# Nanobody changes against a DUF4926 domain

A phenylalanine follows a glycine and a proline in a loop of the target, a DUF4926 domain-containing protein from Limnohabitans sp. T6-5. That loop, nearby strands and a helical histidine form the site for a nanobody binder.

Target: MLTVLESPPIPVGKIKSIGPFGPQYEVGHAVRQLSDGDWLVEVTMVDTGEKAEYRLTHLADDREAH

Starting binder: QVQLQESGGGLVQPGGSLRLSCAASGDSGIAIFEGWYRQSPGKQRELVATIFRGGDILHVYSVKGRFTISRENAKNAWYLQMNSLKPEDTGVYYCHAVWRSGTSSWGQGTQVTVSS

Predicted complex (target, then binder):
């Protein structure tokens, strides 16, 4: 059994945009690690409240909204 | 100038399936990501799914497991396979692309109606 280590630092609560021109989302907590070593993070779409799972590597590259 | 055209909408019974297609015309270059949005009567347009250039996919929870976005690079087209359709999936579906050039394009929309 693996003793689960904490996920990498995740900017919980920050507002970011999915790439340029994409919708804004609020960063939530890690959901699970993927087989390639990346992580899925729950995000909440700002305009609709709808939730999704989003790769940390994409999330980290997205620009923070103000 | 790039034009996006959706097709594949229509009327379907609950539990049914539809496949939406989006085709880009003109010299669009390479997209950073493409997506599908929907707008139900009286609501704002909302993201449904996104596919990134590397093939990574995001689906919102309300469609996860039922809808699948995919891309066919040779045809400069992307698709939304919609299974197990529900009345709440009713709306106008729009395709959207964000181009490496620093611009984006929207389609004009295709109606999806899920009703007995």
């Amino acid at each position: 059994m693996l003793t689960v280590l904490e996920s990498p630092p995740i900017p919980v609560g920050k507002i970011k945009s999915i790439g340029p021109f994409g919708p804004q989302y609020e960063v939530g907590h890690a959901v699970r690690q993927l087989s390639d070593g990346d992580w899925l993070v729950e995000v909440t779409m700002v305009d609709t409240g709808e939730k999704a799972e989003y790769r940390l590597t994409h999330l980290a590259d997205d620009r923070e909204a103000h | 100038q790039v034009q996006l055209q959706e097709s594949g909408g229509g009327l379907v019974q609950p539990g049914g399936s539809l496949r939406l297609s989006c085709a880009a015309s003109g010299d669009s270059g390479i997209a950073i990501f493409e997506g599908w949005y929907r707008q139900s009567p009286g609501k704002q347009r909302e993201l449904v799914a996104t596919i990134f250039r590397g093939g990574d996919i995001l689906h919102v929870y309300s469609v996860k497991g039922r809808f699948t976005i995919s891309r066919e690079n040779a045809k400069n087209a992307w698709y939304l396979q919609m299974n197990s359709l529900k009345p709440e999936d009713t709306g106008v579906y729009y395709c959207h692309a964000v181009w490496r050039s620093g611009t984006s394009s929207w389609g004009q929309g295709t109606q999806v109606t899920v009703s007995s």

No experiment underlies these structures and binding outcomes; all are computed. Numbering is sequential along each chain, rather than by an antibody scheme. Every change is to the binder, and each mutant is compared with the parent, the best design so far.

## Mutant 1

Problem: What is the predicted verdict on F33L/F52Y/L58Y/G102Y?

Solution: Severely detrimental. In the parent, binder F33, F52 and L58 cover a largely hydrophobic surface including target I18, A52 and Y54, while binder G102 grazes target F21. The mutant cannot be placed reliably, and no single change can yet be blamed.

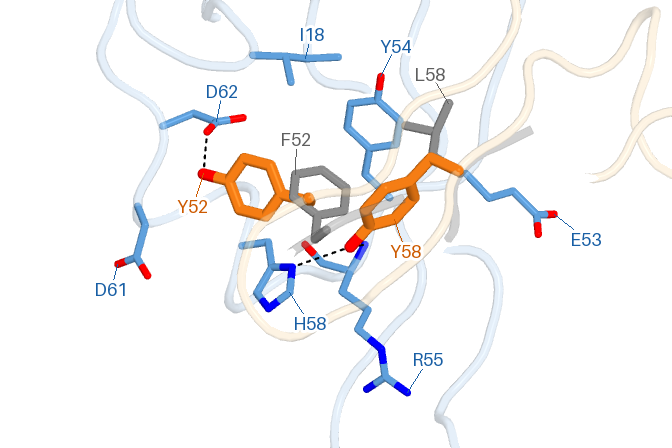
F52Y and L58Y near target I18, Y54 and H58, with old side chains gray, new ones orange and target residues blue. In every panel, a dashed line is a polar contact in that particular model; only those that persist from model to model count as bonds in the text.

## Mutant 2

Problem: True or false: F33I/F52Y/L58Y/H96W weakens predicted binding.

Solution: True, greatly. CDR1 loses the ring lying against target I18 and G19, and CDR3 gains bulk near target F21. Placement is again uncertain, making the shared CDR2 tyrosines suspects.

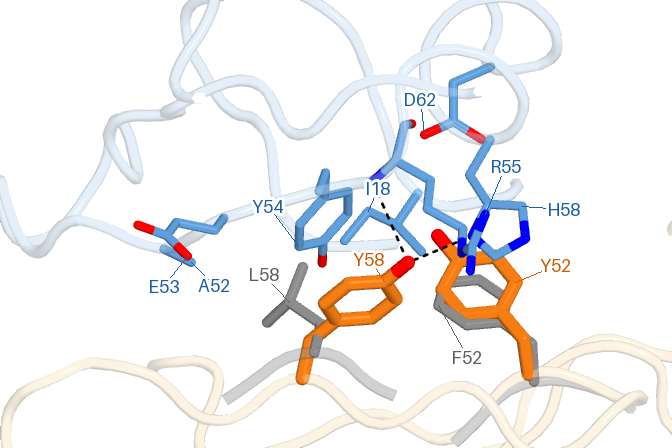
L58Y and F52Y near target I18, A52, Y54 and H58.

## Mutant 3

Problem: Does T103R bring stronger predicted binding than the parent's?

Solution: No, it weakens sharply. The CDR3 threonine only brushes target F21, yet a long, charged arginine leaves no dependable binding pose. So faint a contact does not explain the loss.

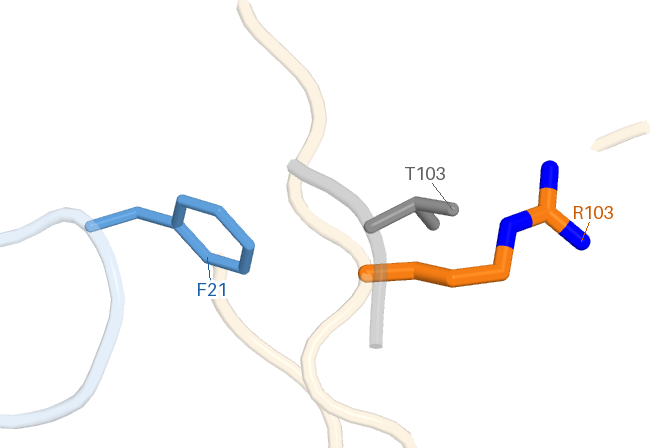
T103R beside target F21.

## Mutant 4

Problem: Is D56G good or bad for predicted binding?

Solution: Very bad. This CDR2 aspartate forms a salt bridge with target R55 and a hydrogen bond with target H58. Glycine removes the side chain and loosens the backbone, which may be why no convincing complex emerges.

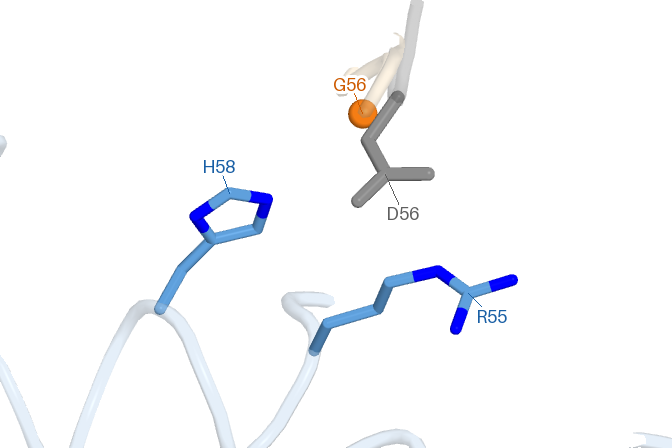
D56G, laid onto the parent's pose, beside target R55 and H58.

## Mutant 5

Problem: In which direction does L58Y push predicted binding?

Solution: Steeply downward. The CDR2 leucine rests against target A52 and Y54, where a larger, hydroxyl-bearing ring probably fits poorly. This change alone leaves the pose unresolved, and could account for mutants 1 and 2.

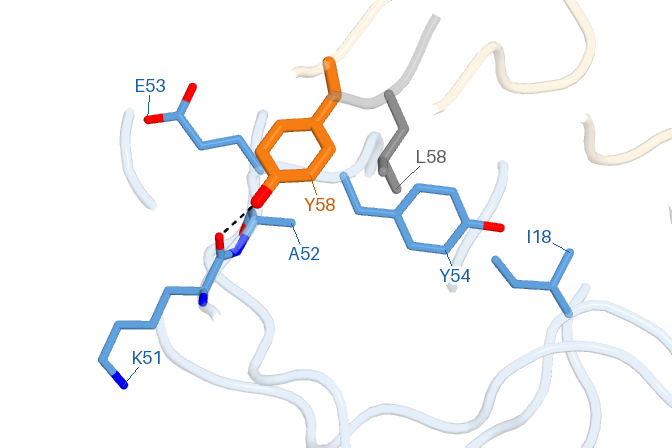
L58Y near target I18, A52 and Y54.

## Mutant 6

Problem: Would you keep or drop I32L/D56T/L58N/S104T?

Solution: Drop it; predicted binding suffers badly, with no reliable pose. The binder loses its charge facing target R55 and puts a polar amide where leucine meets target A52 and Y54. Either could hurt, as could the subtler changes beside target P20 and F21.

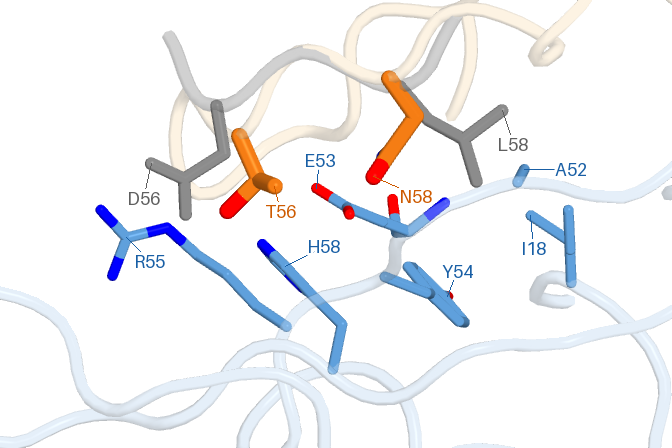
L58N and D56T, laid onto the parent's pose, near target A52, Y54, R55 and H58.

## Mutant 7

Problem: What is the predicted verdict on F33T/F52L/L58H/G102A?

Solution: Highly detrimental. The binder gives up the rings that meet target I18, turns more polar opposite target A52, and adds a methyl near target F21. Lost hydrophobic contact is a plausible cause, but the new arrangement is too uncertain to tell.

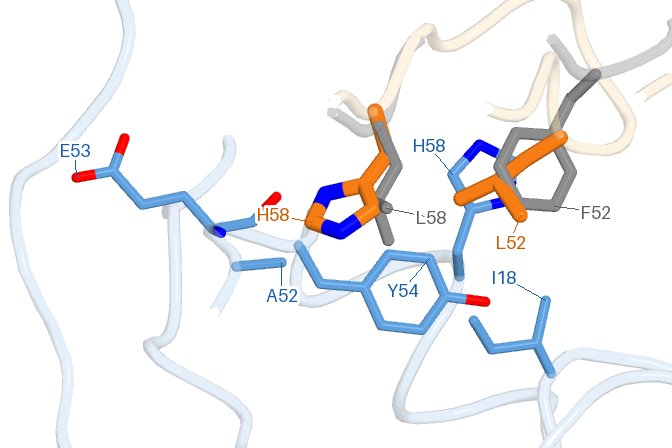
F52L and L58H, laid onto the parent's pose, near target I18, A52, Y54 and H58.

## Mutant 8

Problem: True or false: F52L weakens predicted binding.

Solution: True, by a wide margin, and the pose becomes uncertain. The CDR2 phenylalanine spans target I18, Y54 and H58. Leucine is still hydrophobic, but presumably lacks the reach and flat face that these neighbors favor.

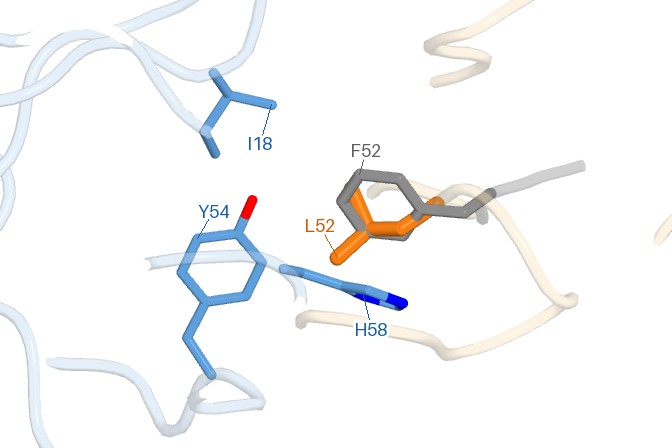
F52L beside target I18, Y54 and H58.

## Mutant 9

Problem: Does L58I bring stronger predicted binding than the parent's?

Solution: No, far weaker, without a trustworthy pose. Isoleucine matches leucine in size but branches nearer the backbone. Together with L58Y, this suggests that the fit against target A52 and Y54 depends on precise shape.

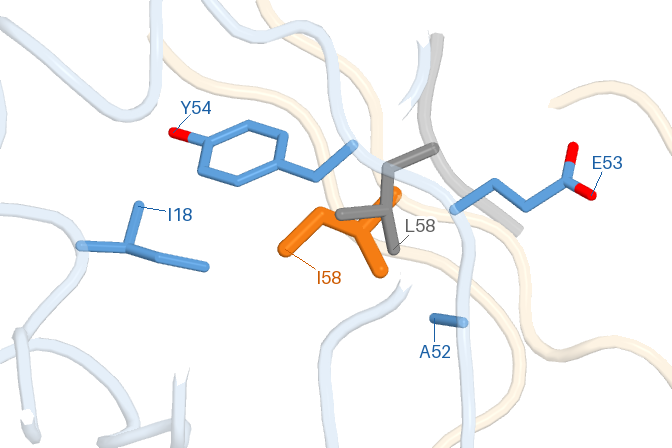
L58I near target A52 and Y54.

## Mutant 10

Problem: Is F52T good or bad for predicted binding?

Solution: Very bad. Small, polar threonine replaces the ring contacting target I18, Y54 and H58, and the binder finds no settled position. As with F52L, the missing aromatic surface is the likely cause.

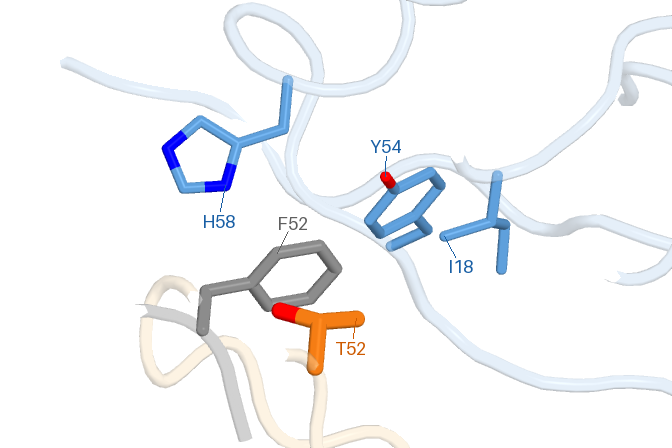
F52T beside target I18, Y54 and H58.

## Mutant 11

Problem: In which direction does G102T push predicted binding?

Solution: Upward, and this mutant becomes the parent. Like the glycine, the CDR3 threonine only skims target F21, but binder Y37 now rests on target P23. Threonine may stiffen the loop and help seat the binder indirectly.

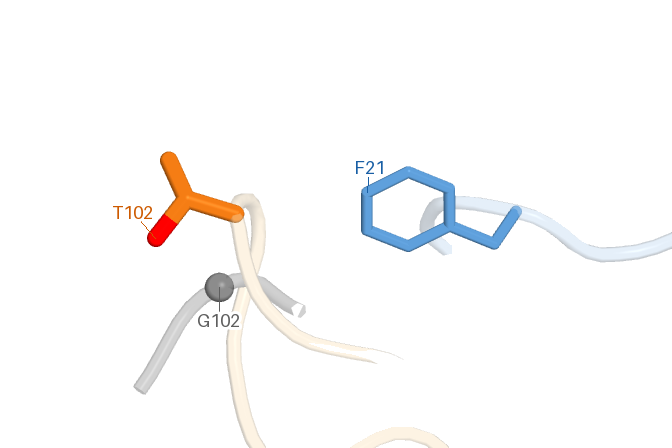
G102T beside target F21.

## Mutant 12

Problem: Would you keep or drop D56Y?

Solution: Drop it; predicted binding suffers. Tyrosine lies against target Y54, R55 and H58 and hydrogen-bonds to the backbone of target E53 and R55. Those contacts apparently fail to repay the lost salt bridge to target R55 and hydrogen bond to target H58.

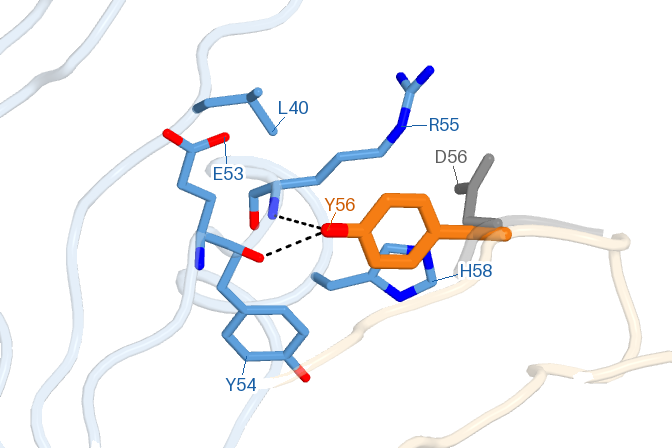
D56Y among target E53, Y54, R55 and H58.

## Mutant 13

Problem: What is the predicted verdict on S104D?

Solution: Beneficial, so it joins G102T in the parent. The CDR3 aspartate leans on target F21 as serine does, while binder F33 loses a contact with target P20. No salt bridge appears, and the contacts leave the gain unexplained.

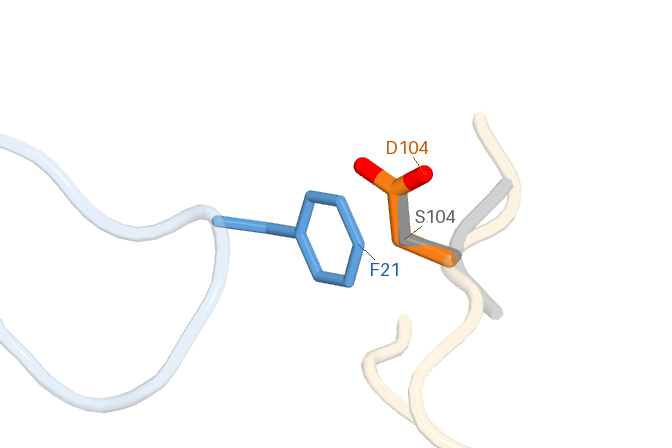
S104D beside target F21.

## Mutant 14

Problem: True or false: I32L/G54D/D56S/R100S weakens predicted binding.

Solution: False; it strengthens, and all four changes carry forward. Binder D54 hydrogen-bonds to target H58, where glycine has no lasting contact. Binder S56 gives up the salt bridge but still touches target R55 and hydrogen-bonds to target H58.

Binder L32 remains marginal at target P20, binder S100 newly grazes target P20 and F21, and binder F33 regains target P20. The added hydrogen bond may help, but no change is tested alone.

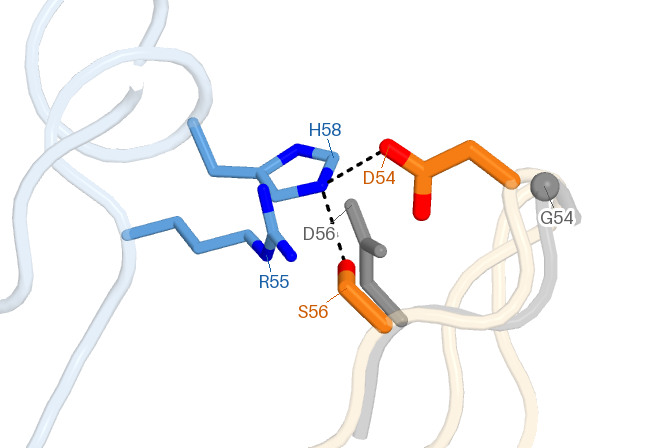
D56S and G54D beside target R55 and H58.

## Mutant 15

Problem: Does F33H/S100Y/S101K/D104L bring stronger predicted binding than the parent's?

Solution: No, much weaker. The more polar binder H33 only brushes target I18, G19 and P20, whereas phenylalanine sits firmly on the latter two. Bulky binder Y100 and K101 lose the serines' light contacts with target P20 and F21, though binder L104 still meets F21. A looser hold on this loop is plausible, with the blame undivided.

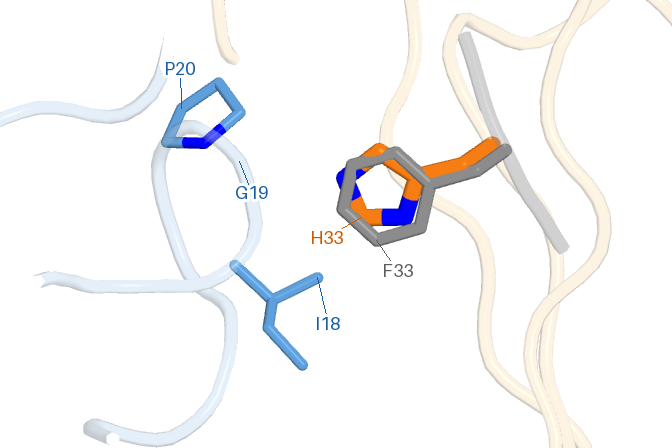
F33H beside target I18, G19 and P20.

## Mutant 16

Problem: Is L32V/V98I/T103I/D104T good or bad for predicted binding?

Solution: Very bad. Binder V32 and F33 both lose touch with target P20. In CDR3, I98 still meets target P20 and F21, I103 skims F21, and T104 rests on it. With those contacts preserved, the large loss is only partly explained and cannot be assigned to one change.

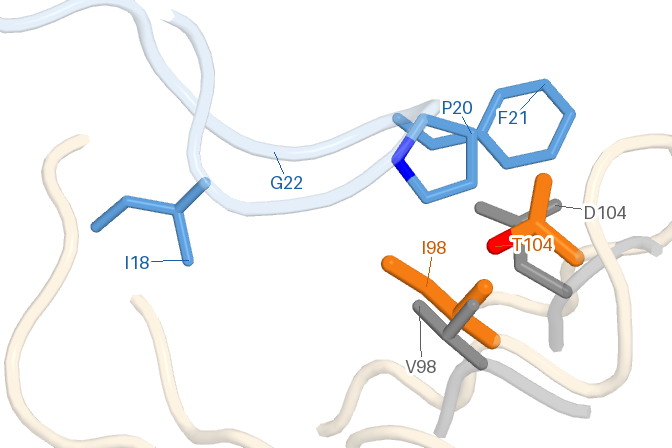
V98I and D104T near target P20 and F21.

## What this target wants

The best design is mutant 14, carrying I32L/G54D/D56S/R100S/G102T/S104D. It is predicted to bind far better than the starting binder, with a confidently modelled interface.

Final binder: QVQLQESGGGLVQPGGSLRLSCAASGDSGIALFEGWYRQSPGKQRELVATIFRDGSILHVYSVKGRFTISRENAKNAWYLQMNSLKPEDTGVYYCHAVWSSTTDSWGQGTQVTVSS

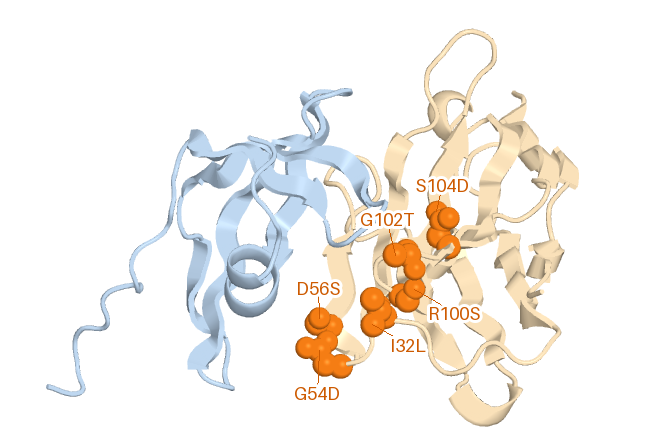
The whole final complex, with the target pale blue, the binder pale orange and side chains that differ from the start as orange spheres.

The predictions favor an aromatic F52 on the binder against target I18, Y54 and H58, and leucine at binder position 58 against target A52 and Y54. Beside them, they favor compact hydrogen-bonding side chains, binder D54 and S56, facing target H58. In that combination, the salt bridge to target R55 is dispensable.

At the target's G19–F21 loop, the favored design keeps hydrophobic F33 and V98, with small polar or acidic residues at binder positions 100 to 104. The framework contributes too, although no mutant tests it. Binder L47 meets target P23, binder V60 and S62 meet target E50, and binder K64 forms a salt bridge with target E53. Binder Y61 hydrogen-bonds to target E42 and E53 and pairs backbones with target K51.

On the binder, the predictions argue against shrinking F52, reshaping L58, placing glycine or tyrosine at position 56, and putting arginine at position 103.